Side-chain swaps in a minibinder against methylglyoxal synthase

The starting design was a 94-residue minibinder whose four helices sat against a largely helical patch of methylglyoxal synthase.

Target sequence: MKKHTLIAIIAHDNKKADMIQFLIKNGIVLQHDKIKLIATGILGRNAEKSGFKVKKMLPCLMGGDAQIASKVAQGKINVVFMFTDPLVTNAHEVDIKMLVRICDVHNVPLATNEATAQLFLNAIVQRL

Starting binder: SSSSERFKIRILALLKTGKYIREKRRRGEINWSGFSPDYLDDLSDLADLLNDPDFMEFLKEFNGGKEEFEEIKREADELAEQVIRQLEEAERRQ

This is the structural model for those sequences.
């Protein structure tokens, strides 16, 4: 079988450490040959430093969130983990509304917190 | 909101850049050794969304309308040109 489960990971700045801890906690599963991670900039580098193979996005002139949204629209992403701080609204953070809408339109699971991501990951594990 | 406008601009610029890369690769005019083939493939494949009427309608309708979308398209053209110039400059320095 050549099929992979492609998981996109995104996090607001103050949630990047939480995302990395989530990856480490689930490291055995997330390093499985059938799972691929795709990530934005700093988060991708941090995940690589923690031992994960991560497909990185193009330079951030257009933003990693736009690249992920576009790949969701193409049906190429199986699930999105987007750890957000609901109090953050600045211009350099992920646009939550647009990404949520694109995931909904394209029927892609989106987890905005660790508890939801864990439930999704548990379901993914059962299919491995 | 201005966040949503910026997001639309960045998506459209990404797709237009992908279209440019696809056309250059088809003509055999790209040897961008500074970028992995996987990145160029991904960006080229995104160009298909420019021809997806459901996706283009989604972008037009989300947080705005036709008049806002025409300005967003113009700004996306400007951003794509900027990105393309940076890619071509990086190629020349390799």

Binder helix 1 lay across target M62, D65, A66 and M98. Helix 2 faced target S70, Q74 and several lysines, helix 3 reached target M98, R101 and I102, and helix 4 met target L61 and M62. All structures and changes in binding described here were computed, not measured. Each round made one or more swaps in the incumbent, the best binder up to that point.

Round 1. F to I at position 35, with F to A at position 58, greatly reduced predicted binding. No reliable complex emerged. Binder loop residue F35 had made no lasting target contact, whereas F58 on helix 3 had covered target M98, R101, I102 and V105. Losing that ring was the likelier cause, though neither swap was tested alone.

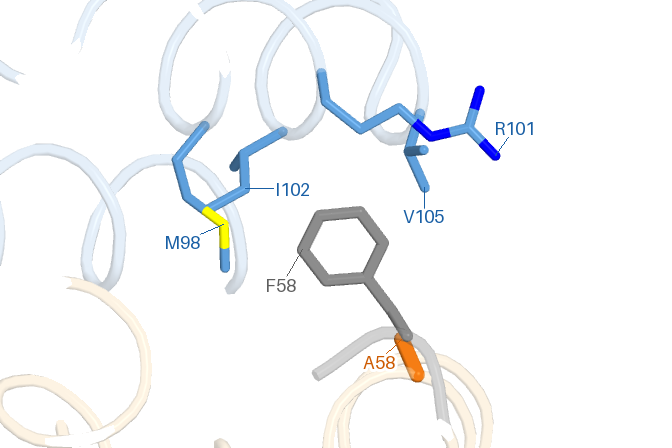
F to A at position 58, overlaid on the incumbent's pose, with the old side chain gray, the new one orange, and target M98, R101, I102 and V105 blue. Here and below, any dashes link polar atoms that lie close in one sampled model; a bond that most other predictions lack is treated as absent in the text.

Round 2. F to R at position 7 was predicted to destabilize the complex severely. The helix 1 phenylalanine had nestled against target D65, A66, A69 and M98, and the variant could not be placed with confidence. Despite the nearby aspartate, this largely nonpolar site probably could not accommodate a buried charge.

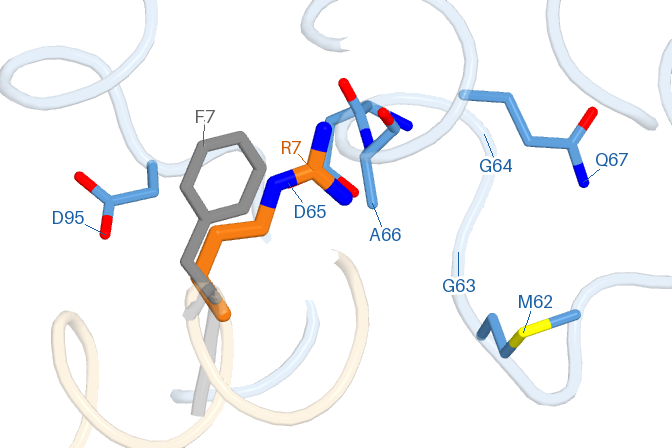
F to R at position 7, overlaid on the incumbent's pose near target D65, A66 and D95.

Round 3. After R to N at position 10, predicted binding was essentially unchanged, and the incumbent stayed. The helix 1 arginine had formed a salt bridge with target D65, and both packed against target M62 and hydrogen-bonded to its backbone. Asparagine only grazed target M62, G63 and A66. A new salt bridge from binder D42 to target K76 may have offset the loss.

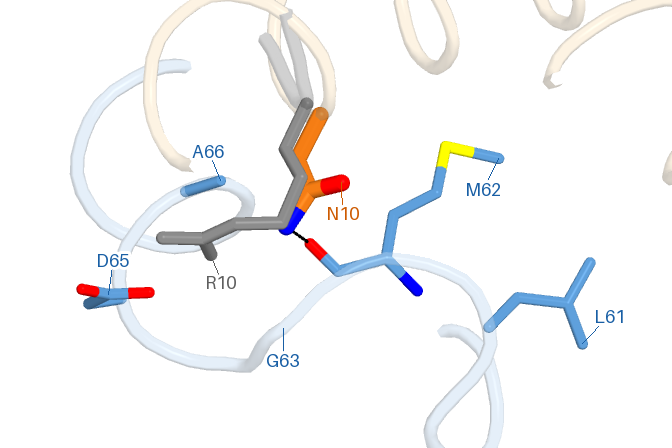
R to N at position 10, with target M62, G63, D65 and A66.

Round 4. Pairing F to R at position 7 with V to I at position 83 sharply reduced predicted binding. The binder's placement became uncertain. Its V83, on helix 4, had touched target L61 and M62, but the arginine alone had already been as disruptive, so the larger isoleucine could not be judged.

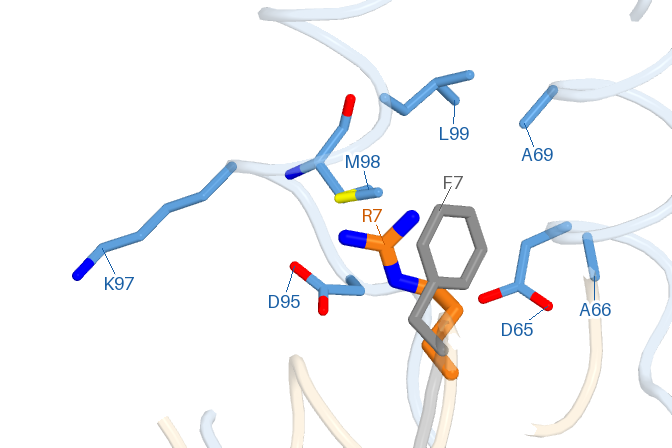
F to R at position 7, superimposed on the incumbent's pose beside target D65, A66, A69 and M98.

Round 5. A to N at position 13 left predicted binding about level and was not kept. The helix 1 alanine had only brushed target M62, and asparagine found no steady partner. Contacts shifted elsewhere, but this position seemed peripheral.

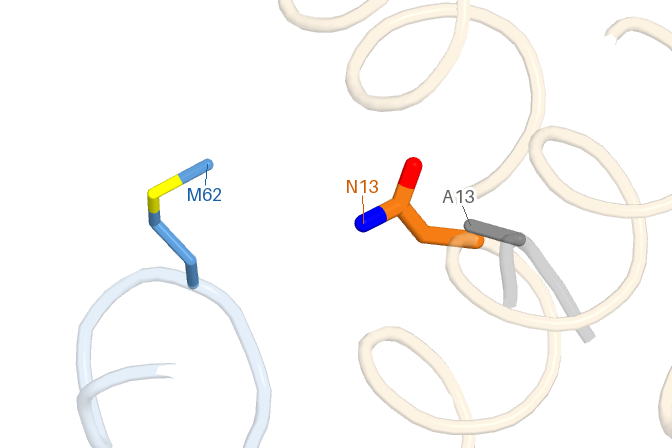
A to N at position 13, with target M62.

Round 6. R to I at position 10 and I to Q at position 11 were together predicted to destabilize the complex strongly. No dependable pose remained. These helix 1 swaps removed the charge paired with target D65 and made a nonpolar contact with target A66 polar. Since position 10 had tolerated asparagine, suspicion fell on the glutamine, although isoleucine could also have fitted poorly.

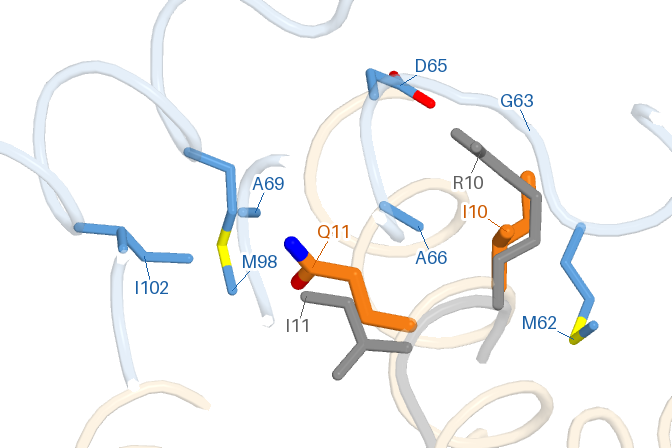
R to I at position 10 and I to Q at position 11, overlaid on the incumbent's pose near target M62, D65, A66 and M98.

Round 7. S to P at position 3 improved predicted binding. Serine had hydrogen-bonded to target D95; proline packed against it instead, while binder S4 took up the hydrogen bonding. Proline often suits the first turn of a helix and may have steadied the start of helix 1. This variant became the incumbent.

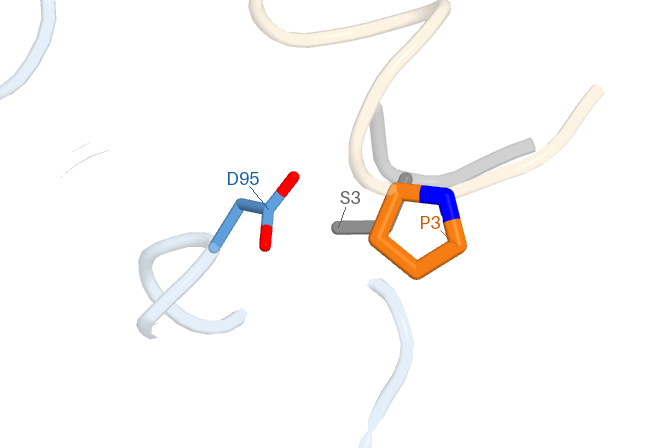
S to P at position 3, with target D95.

Round 8. With D to K at position 45, predicted binding fell steeply. The helix 2 aspartate had made a salt bridge to target K76 and a backbone hydrogen bond with target Q74. The variant had no trustworthy pose, plausibly because lysine turned attraction into repulsion.

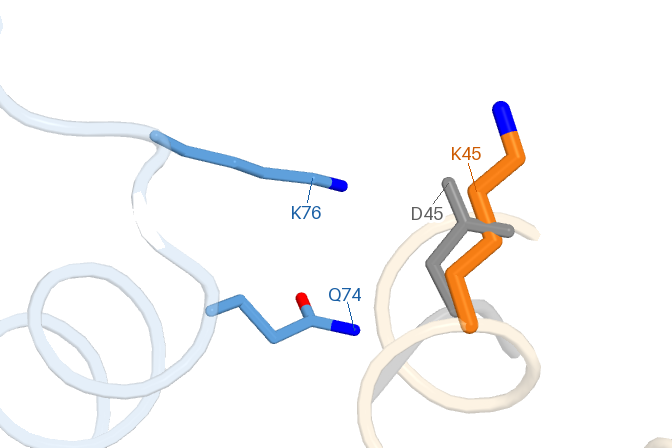
D to K at position 45, with target Q74 and K76.

Round 9. D to S at position 42 was predicted to destabilize the complex greatly. From helix 2, the aspartate had formed salt bridges with target K55 and K71. Short, neutral serine could form neither, which may explain why the binder had no clear placement.

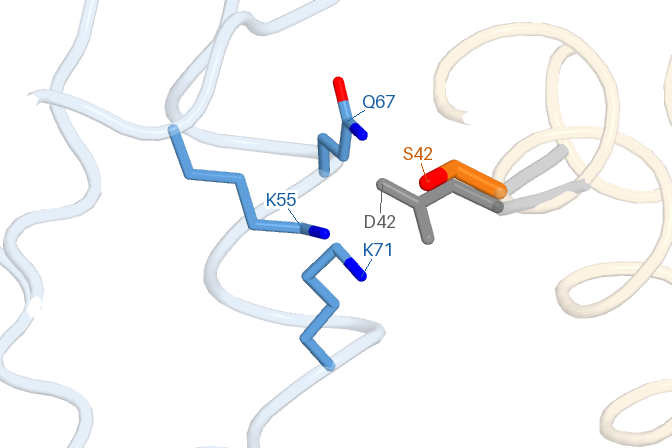
D to S at position 42, overlaid on the incumbent's pose near target K55, Q67 and K71.

Round 10. F to H at position 58, with L to I at position 59, left predicted binding much reduced. The pose was unresolved. On helix 3, F58 had rested on target M98, R101 and I102, while binder L59 had scarcely reached target M98. A smaller, more polar ring probably suited this patch poorly, though the two effects were not separated.

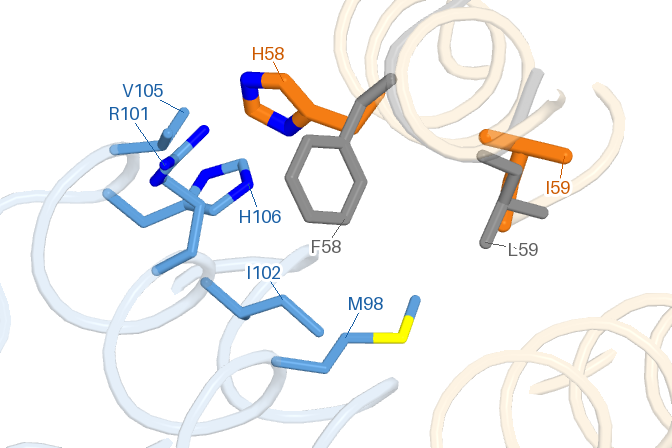
F to H at position 58 and L to I at position 59, overlaid on the incumbent's pose near target M98, R101 and I102.

Round 11. L to V at position 14 was predicted to stabilize the complex. The helix 1 leucine had touched target M62, A66 and Q67; valine met target L58, G63 and Q67, and binder F7 gained contact with target V94. The shorter side chain may have let the helix settle more snugly. The swap was carried forward.

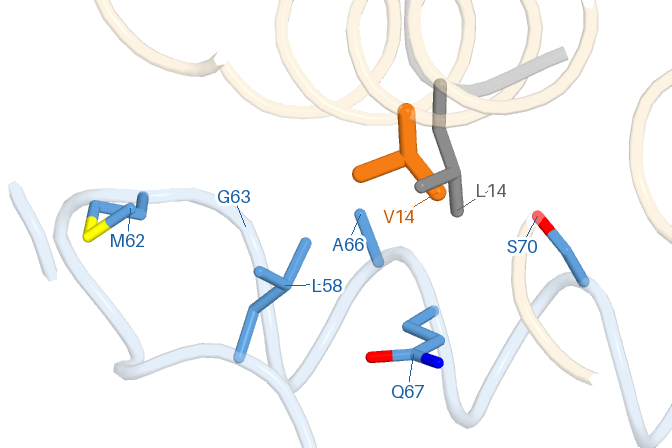
L to V at position 14, with target L58, M62, G63, A66 and Q67.

Round 12. D to A at position 42 reduced predicted binding drastically. Alanine could not keep the salt bridges to target K55 and K71, and no convincing complex formed. With serine faring similarly, the negative charge appeared to be what mattered.

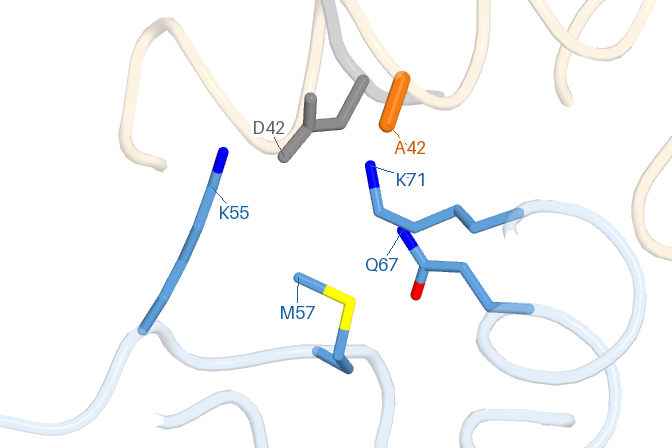
D to A at position 42, overlaid on the incumbent's pose near target K55 and K71.

Round 13. For F to M at position 55, the prediction was a large loss of binding. Both helix 3 side chains touched target A73. Elsewhere, binder S4, F7 and K8 lost contacts with target D95, V94 and M98, respectively, while binder E61 gained a salt bridge to target R101. The local contact did not explain the loss; the rigid ring may have helped hold the binder's helices in position.

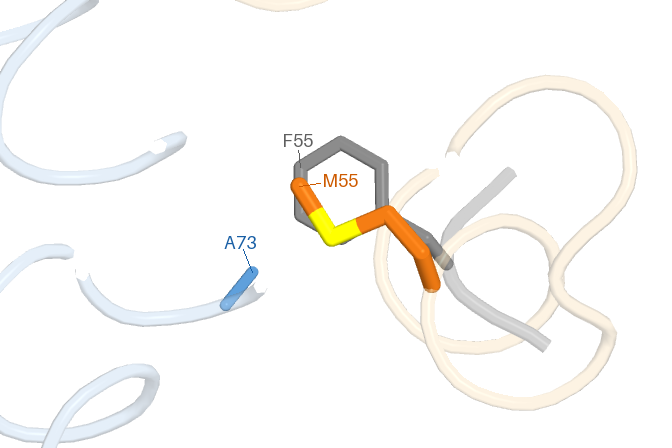
F to M at position 55, with target A73.

Round 14. S to T at position 4, with L to F at position 43, improved predicted binding, and both entered the incumbent. Position 4 on helix 1 traded hydrogen bonds to target D95 for packing on target V94. On helix 2, phenylalanine kept leucine's contact with target L58 and also reached Q67. Added nonpolar surface at either position could have been responsible.

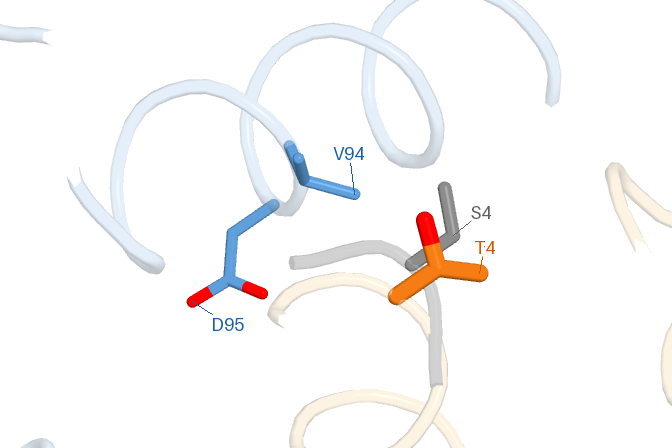
S to T at position 4, with target V94 and D95.

Round 15. S to E at position 36 and D to K at position 45 were predicted to destabilize the complex heavily. Binder S36, in a loop, had lacked a steady target partner. As in round 8, the pose was unreliable, and reversing the charge facing target K76 was probably enough to explain it.

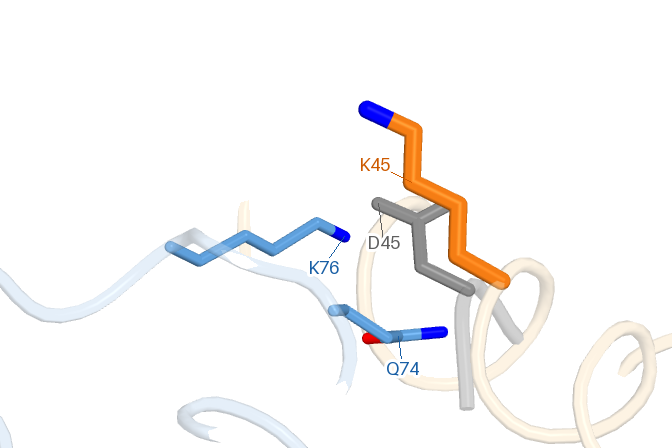
D to K at position 45, overlaid on the incumbent's pose near target Q74 and K76.

Round 16. Combining F to D at position 55 with F to W at position 62 greatly reduced predicted binding. The binder could no longer be confidently positioned. Its F55 had contacted target A73, and its loop residue F62 had leaned on target M98 and R101. A charge in a nonpolar spot, an oversized ring, or both may have been at fault.

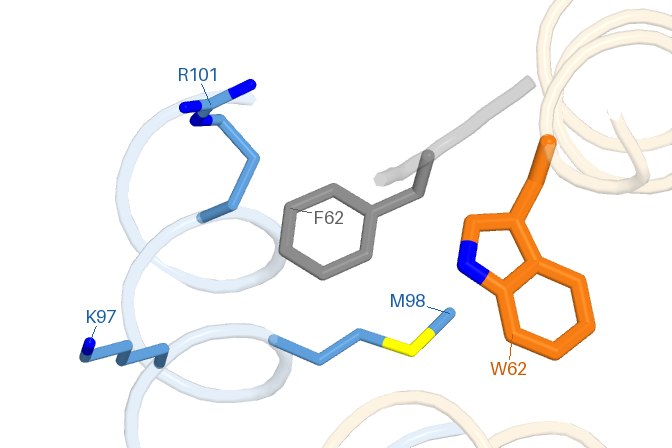
F to W at position 62, overlaid on the incumbent's pose near target K97, M98 and R101.

Round 17. L to M at position 46 made little difference to predicted binding, so the incumbent stood. Methionine kept the helix 2 contacts with target Q67 and S70 and added K71, while binder D38 gained a salt bridge to target K55. Either nonpolar side chain apparently filled the space adequately.

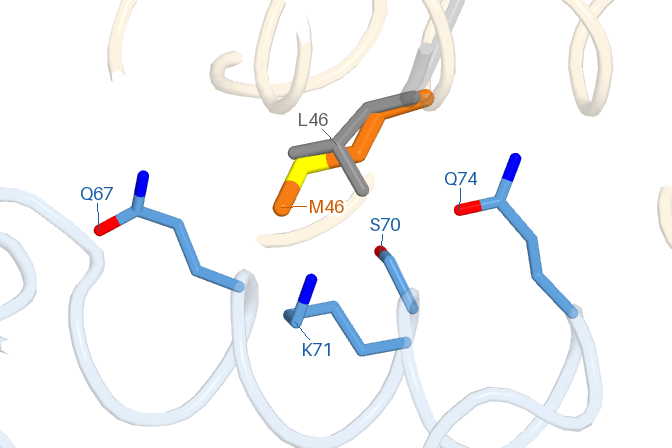
L to M at position 46, with target Q67, S70, K71 and Q74.

The best design came from round 14 and carried four swaps: S to P at position 3, S to T at position 4, L to V at position 14 and L to F at position 43. Its predicted binding was greatly improved over the start, and its interface was modelled with confidence.

Final binder: SSPTERFKIRILAVLKTGKYIREKRRRGEINWSGFSPDYLDDFSDLADLLNDPDFMEFLKEFNGGKEEFEEIKREADELAEQVIRQLEEAERRQ

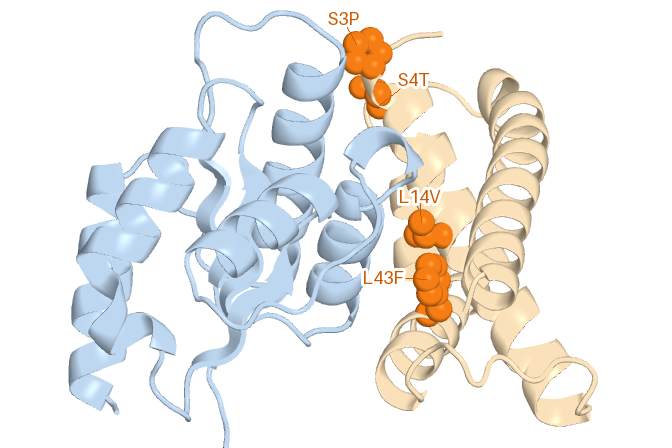
The final complex, with the target pale blue, the binder pale orange and the side chains that differ from the start as orange spheres.

Overall, the predictions favored a nonpolar center flanked by acidic residues. The center relied on binder F7 against target A66, A69 and M98, and on binder F55 beside target A73. Binder F58 over target M98, R101 and I102 probably mattered too, though it was changed only in paired swaps. On the flank, the target's K71 and K76 were best met by binder D42 and D45.

Predicted gains came from proline at position 3, the smaller valine at 14, and threonine at 4 together with phenylalanine at 43. Positions 10, 13 and 46 each tolerated a swap without benefit. The predictions argued against arginine at 7, neutral side chains at 42, a positive charge at 45, and giving up phenylalanine at 55 or, less certainly, at 58.